Editing a minibinder against bacterial orotate phosphoribosyltransferase

The surface that our binder covered on bacterial orotate phosphoribosyltransferase was a patchwork of helix, strand and loop, where hydrophobic side chains lay among arginines and glutamates. Every structure and outcome I describe was computed, and none was measured in an experiment.

The target had this sequence: MAGTVNALVSRRRGHFRMESGYHSAWWHELESLFDHPVQLRPFVSELAVRLSSHRPEAVCGPESGGAKLARLIASELGVQCLVAERFETRASGMFPVAYRIPAILRRSASERSVAIVDDAISAGSAVRGAHADLVACGARPVAIGALIVFGDAAARFAADAGLALEGIERLPLELWLPGDCPLCAAGVALETIAAG

The starting binder, a helical protein of 90 residues, had this one: SSPERRAELRAFFKEFMAFVDEVAGGDGKKFLYVVDDDLTDEQIKRFDELIKKMDKVLKPMQIYIFYLFLKAGGNKEQIDELVDKVLADD

The predicted pose of the binder on its target:
């Protein structure tokens, strides 16, 4: 269906803890987007056009889907591709995952304008982590891009960080803090998600 | 594909991987976790010089190819394979 990334994404209902620590009633299988390269290409090219207006000198994507998208967009724009590698901290609670740009890419990122991309953004755990490390290495983030933006959290983060937000498709997604989660209150067990 | 370009790439990667040998025991994966605090002032200067050379010798996507090589645990015995991958992108 023309104009929808969502048509390429499988999803299932349940009770899930997201990377951010928020709970959701939905799990989206976003890595499957990259199994549809011909169908995905128009959306990737449109996102690249939107991001080009911010004149990024590099495109950075957090692992894993963001890194795949960053490679495609950086190639179309003819700019450097950066990866923010994922690692869990020992922190409990909200946002326990951090991101780091490896040494060889890190020195190249200094003083460059960077567009941060991810396949989808909900609470923004990955793009927040990539943003924090880009700032730490002296880069200048200018925009966030995604194929799908779920809810309002990405827009709030972008505004707070002084970044443009480019989303091909915007969809609602309800997220709950664990203490506010109605599925927890109903006694529904959290589902274990197999290797991610 | 030109012999001159191949020689240029091979010389650059040989020099870079010698530095990886020195600071990370030849393990490209370990090298990705090296920070300035792990390096002497002289090594920091050499690393900065290698990055400047890299920016002149490699196109942006070829730098990403090199990153993937290191992430996979690439070492100096694999330089010719790396050169072939970079030349395929030229």
């Amino acid at each position: 269906m023309a104009g929808t990334v969502n048509a390429l994404v499988s999803r299932r209902r349940g009770h899930f803890r997201m990377e951010s620590g928020y709970h959701s009633a939905w799990w989206h299988e976003l890595e499957s987007l990259f199994d549809h390269p011909v169908q995905l290409r128009p959306f990737v090219s449109e996102l690249a056009v939107r991001l080009s207006s911010h004149r990024p000198e590099a495109v950075c994507g957090p692992e894993s889907g963001g890194a795949k998208l960053a490679r495609l967009i950086a190639s179309e724009l003819g700019v450097q591709c950066l990866v923010a590698e994922r690692f869990e901290t020992r922190a409990s609670g909200m946002f326990p995952v951090a991101y780091r740009i490896p040494a060889i890419l890190r020195r190249s990122a200094s003083e460059r304008s960077v567009a941060i991309v991810d396949d989808a953004i909900s609470a923004g755990s990955a793009v927040r982590g990539a943003h924090a490390d880009l700032v730490a290495c002296g880069a200048r983030p200018v925009a966030i891009g995604a194929l799908i933006v779920f809810g309002d959290a990405a827009a709030r983060f972008a505004a707070d960080a002084g970044l443009a937000l480019e989303g091909i498709e915007r969809l609602p997604l309800e997220l709950w803090l664990p203490g506010d989660c109605p599925l927890c209150a109903a006694g529904v067990a959290l589902e274990t998600i197999a290797a991610g | 594909s030109s012999p001159e370009r191949r020689a240029e790439l091979r010389a650059f990667f040989k020099e870079f991987m010698a530095f990886v040998d020195e600071v990370a025991g030849g393990d490209g994966k370990k090298f990705l976790y090296v920070v300035d605090d792990d390096l002497t002032d002289e090594q920091i200067k050499r690393f900065d010089e290698l990055i400047k050379k890299m920016d002149k010798v490699l196109k942006p996507m070829q730098i990403y190819i090199f990153y993937l090589f290191l992430k996979a645990g690439g070492n100096k015995e694999q330089i010719d394979e790396l050169v072939d991958k970079v030349l395929a992108d030229d």

Each design was made from the best one so far, which I call the template.

We began with D36L, in a binder loop where the aspartate formed a salt bridge with target R107. Judged against the template, D36L was predicted to diminish binding. The leucine found no steady partner, and binder L32 lost both its contact with target P102 and its backbone hydrogen bond to target A103. Binder F47 also lost touch with R107. The salt bridge probably helped hold this whole region in place, and D36 stayed.

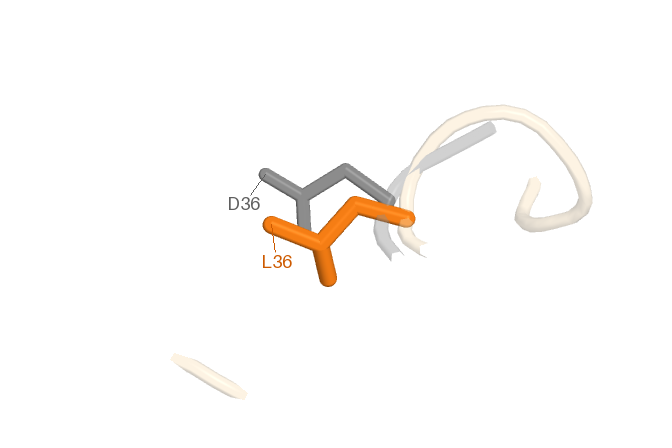
D36L is shown with the old side chain gray and the new one orange; target residues, blue in these close-ups, are too distant to appear here. In every panel, a dashed line is a polar contact in that particular model; the text follows the consensus of the predictions, so the two can differ.

D55H changed a residue in the binder's third helix that only grazed target S108 and R112. I'd call it a predicted winner for binding. The histidine rested against S108 and hydrogen-bonded to it, so a ring offering both packing surface and polar nitrogens apparently suited that small hydroxyl. This design became the template.

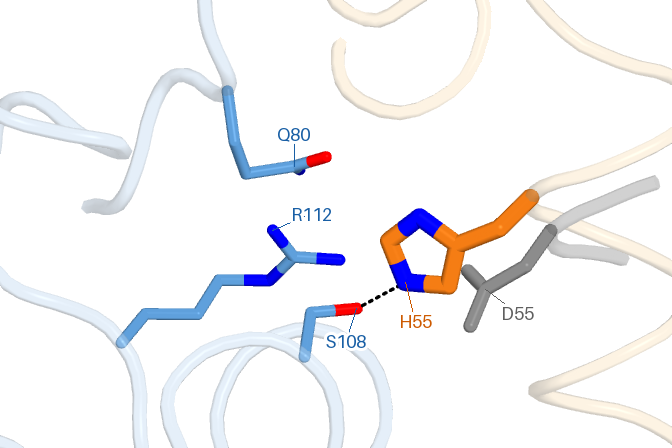
D55H is shown with target Q80, S108 and R112.

In the same helix, F47L replaced a ring that lay against target A103 and R107. Carrying it, the binder was impaired in predicted binding relative to the template. Leucine kept R107 but lost A103, which suggested that the smaller side chain could not span both.

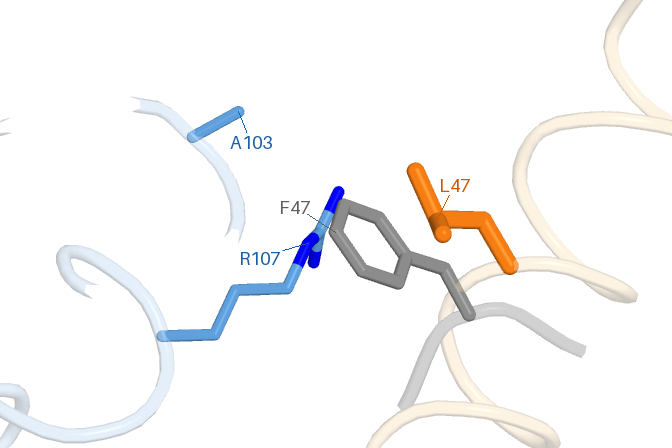
F47L is shown with target A103 and R107.

Next came D36E together with Y67A. Binder D36 paired with target R107, while Y67, in the fourth helix, contacted target V83, E85, P102, I104 and L105 and hydrogen-bonded to E85. This variant was predicted to perform far worse than the template. It could not be placed reliably on the target, so I cannot describe new contacts. Removing such a well-connected ring was the likelier cause, but the edits were not tested separately.

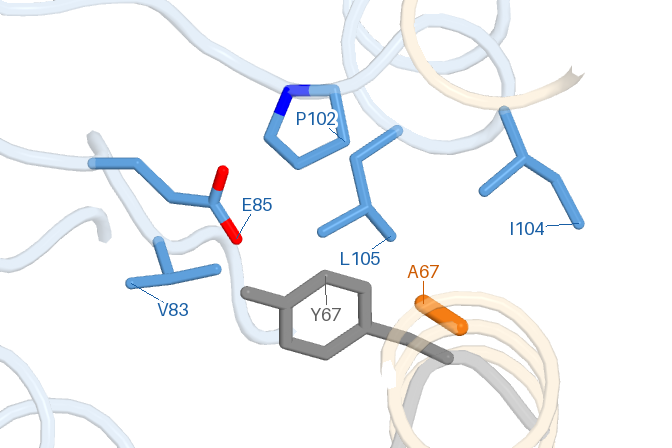
Y67A is shown with target V83, E85, P102, I104 and L105.

F47I returned to the binder ring that spanned target A103 and R107. Its modelled hold on the target was looser than the template's. Isoleucine, like leucine, kept only R107. Binder F31 gained contact with target I104, but binder F16 and M54 lost theirs, and I51 came away from target R107. Both substitutions suggested that position 47 needed the ring's breadth as well as its hydrophobicity.

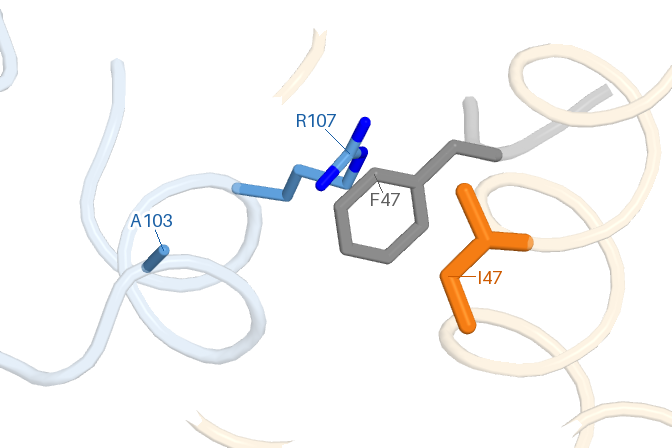
F47I is shown with target A103 and R107.

Y67F removed just the hydroxyl through which the binder's tyrosine, seated among hydrophobic residues, bonded to target E85. The computed result was a loss of binding relative to the template. Phenylalanine still touched target V83, P102, I104 and L105, but no longer E85, and binder H55 stopped packing against target S108. I inferred that the hydroxyl contributed something the ring alone could not.

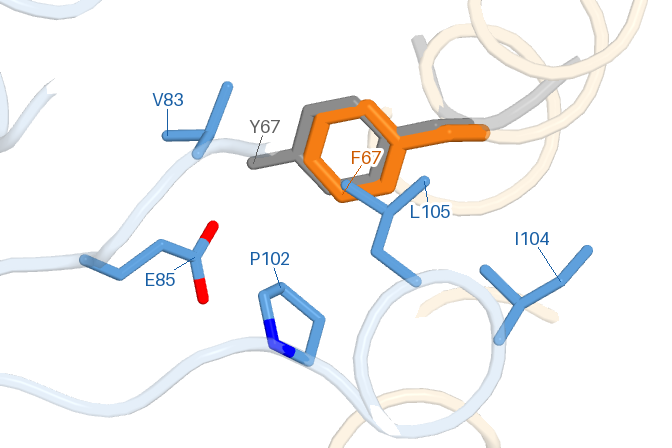
Y67F is shown with target V83, E85, P102, I104 and L105.

One turn along the fourth helix, K71Y replaced a lysine that formed salt bridges with target E63 and E85. Judged against the template, it conferred weaker predicted binding. The tyrosine hydrogen-bonded to E63 and leaned on E85, but these neutral contacts seemed a poor exchange for a positive charge between two acids.

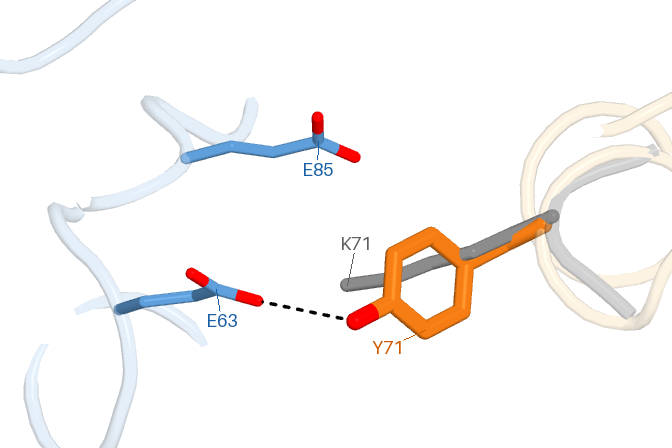
K71Y is shown with target E63 and E85.

K85A altered a lysine in the binder's fifth helix that had no lasting contact with the target. I'd call it neutral for predicted binding. Alanine made no steady contact either, as one would expect outside the interface, and the edit was not carried forward.

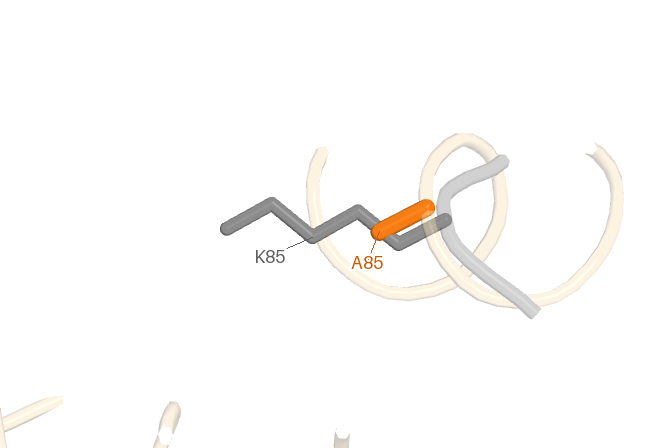
K85A is shown with no target residue near enough to draw.

K71D reversed the charge of the binder lysine that paired with target E63 and E85. With this edit, the binder was expected to bind less well than the template. The aspartate sat close to E85, presumably trading attraction for repulsion. Together with K71Y, this argued for a positive charge here.

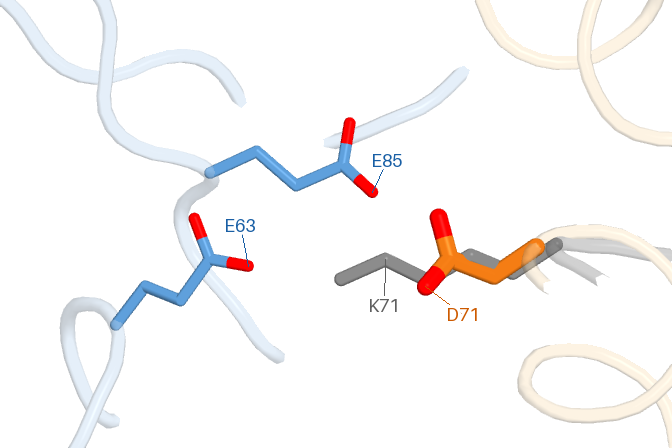
K71D is shown with target E63 and E85.

M54D changed a third-helix methionine that nestled against target I104. In the prediction, this variant performed worse than the template. The aspartate scarcely reached I104, and the neighbouring binder H55 lost its hydrogen bond to target S108. A short, charged group that prefers water was probably a poor partner for isoleucine.

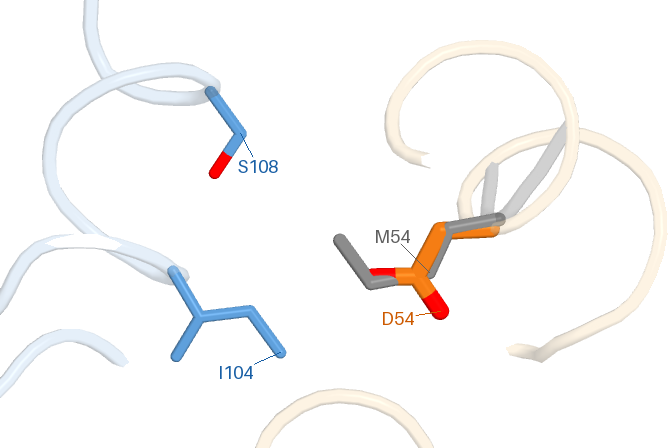
M54D is shown with target I104 and S108.

Y33R and H55N came as a pair. Binder Y33, in the second helix, touched and hydrogen-bonded to target E85, and H55 did the same with target S108. The modelled hold was neither appreciably firmer nor looser than the template's. The arginine only brushed target R100, and the asparagine only brushed S108. The lost contacts did not explain the tie, and the edits might have offset each other. The template stayed as it was.

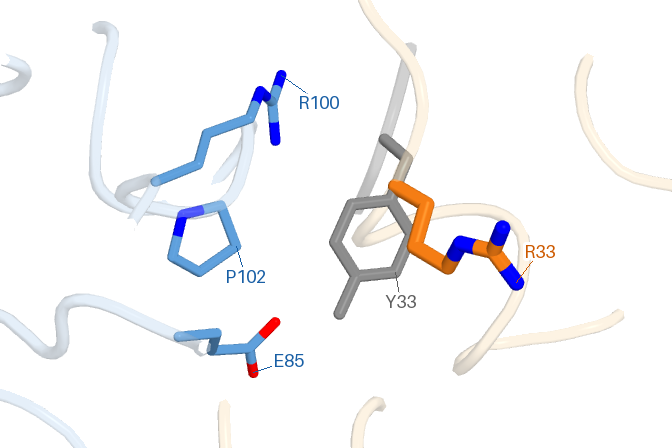
Y33R is shown with target E85, R100 and P102.

Another pair was G28A and V35D. Binder G28, in the second helix, had no steady target partner, and V35, in the following loop, grazed target R100. The predicted result was a gain in binding over the template. Yet A28 still had no steady partner, D35 still only grazed R100, and binder Y67 lost contact with target I104, so the contacts did not account for it. Alanine might have steadied the helix, or aspartate might have felt the arginine's charge, but neither edit could be credited alone. Both entered the template.

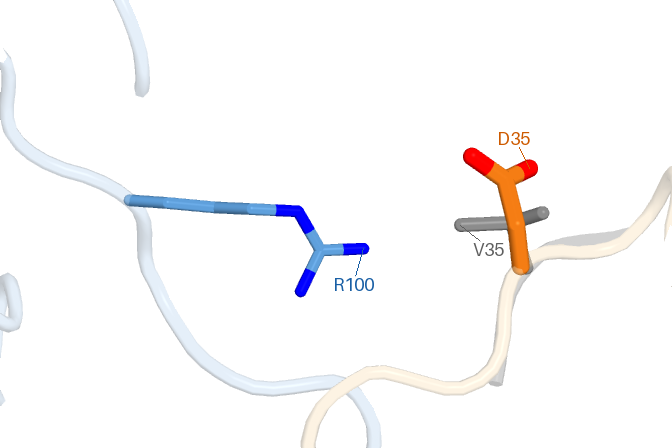
V35D is shown with target R100.

A7E placed an acid in the binder's first helix, where alanine had no persistent target contact. Judged against the template, it conferred essentially no change in computed binding. The glutamate likewise found no partner, which probably explained the result, and it was not kept.

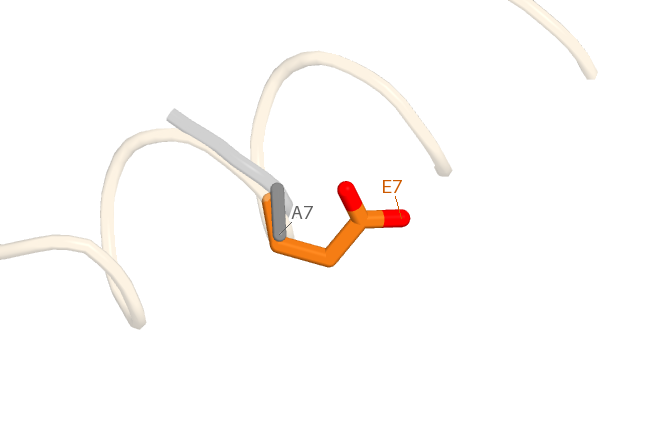
A7E is shown with no target residue near enough to draw.

Y33R then came alone, replacing the binder tyrosine that hydrogen-bonded to target E85. I'd call this a winner for predicted binding. The arginine itself only skimmed target R100, but binder V34 gained a backbone hydrogen bond to R100. Binder L32 and Y67 picked up target I104, while I51 let it go. The benefit seemed to come from the neighbours settling differently. The earlier tie might have reflected a cost of H55N, although that design also lacked G28A and V35D. Y33R joined the template.

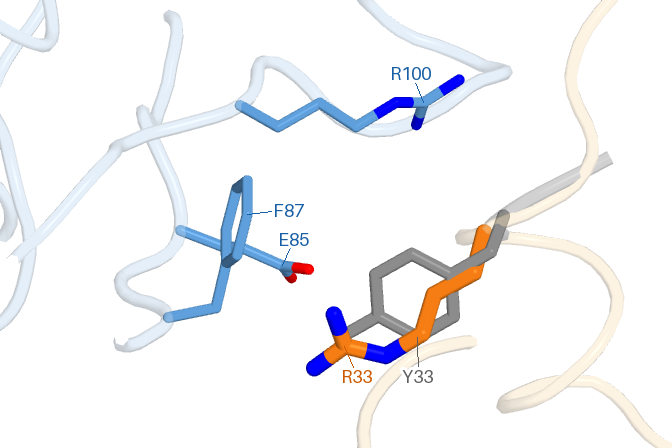
Y33R is shown with target E85, F87 and R100.

H55K was combined with A72K. Binder H55 packed against and hydrogen-bonded to target S108, while A72, in the fourth helix, had no steady contact. Carrying both edits, the binder was predicted to bind more weakly than the template. K55 still touched S108 but lost the hydrogen bond and brought its positive charge near target R112. K72 found no partner, and binder L32 and I63 lost contact with target I104 and Q80, respectively. The changes at position 55 offered a plausible reason, though that edit was not isolated. Neither was kept.

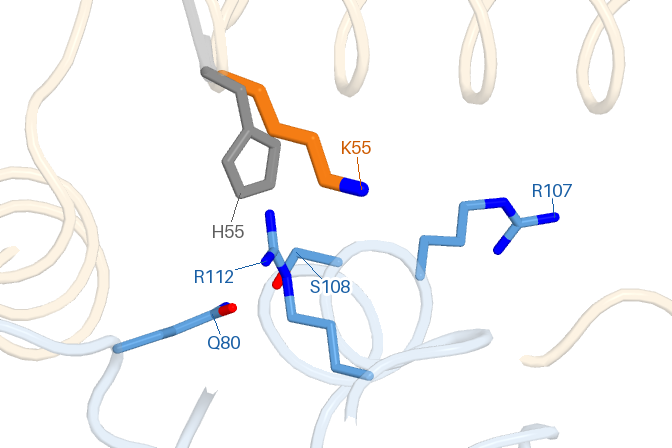
H55K is shown with target Q80, R107, S108 and R112.

The best design overall therefore carried G28A, Y33R, V35D and D55H. It was predicted to bind far better than the start, with a confidently modelled interface, and its sequence was: SSPERRAELRAFFKEFMAFVDEVAGGDAKKFLRVDDDDLTDEQIKRFDELIKKMHKVLKPMQIYIFYLFLKAGGNKEQIDELVDKVLADD

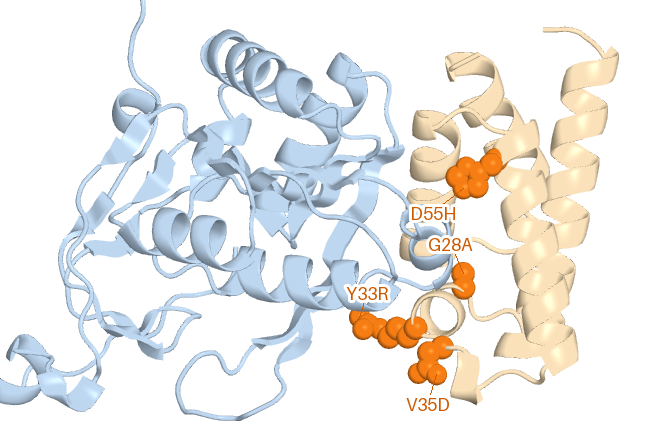
The whole final complex is shown with the target pale blue, the binder pale orange and the side chains that differ from the start as orange spheres.

So what did this target want? The predictions favored hydrophobic cover for target I104, supplied by binder F16, L32, M54, F66, Y67 and L70. They favored tyrosine at binder position 67, with its ring on the hydrophobic patch and its hydroxyl on target E85, and phenylalanine at 47, spanning target A103 and R107. Around these they favored complementary charges, with binder K71 meeting target E63 and E85, and binder D36, alongside D48, meeting target R107. Histidine suited binder position 55, facing target S108. Arginine at binder position 33 helped in the presence of A28 and D35, apparently indirectly.

The things to avoid, by the same predictions, were smaller aliphatic side chains at binder position 47, a missing hydroxyl at 67, an acid at 54, and loss of the charges at 36 or 71. Less certainly, they also argued against placing a positive charge at 55, beside target R112.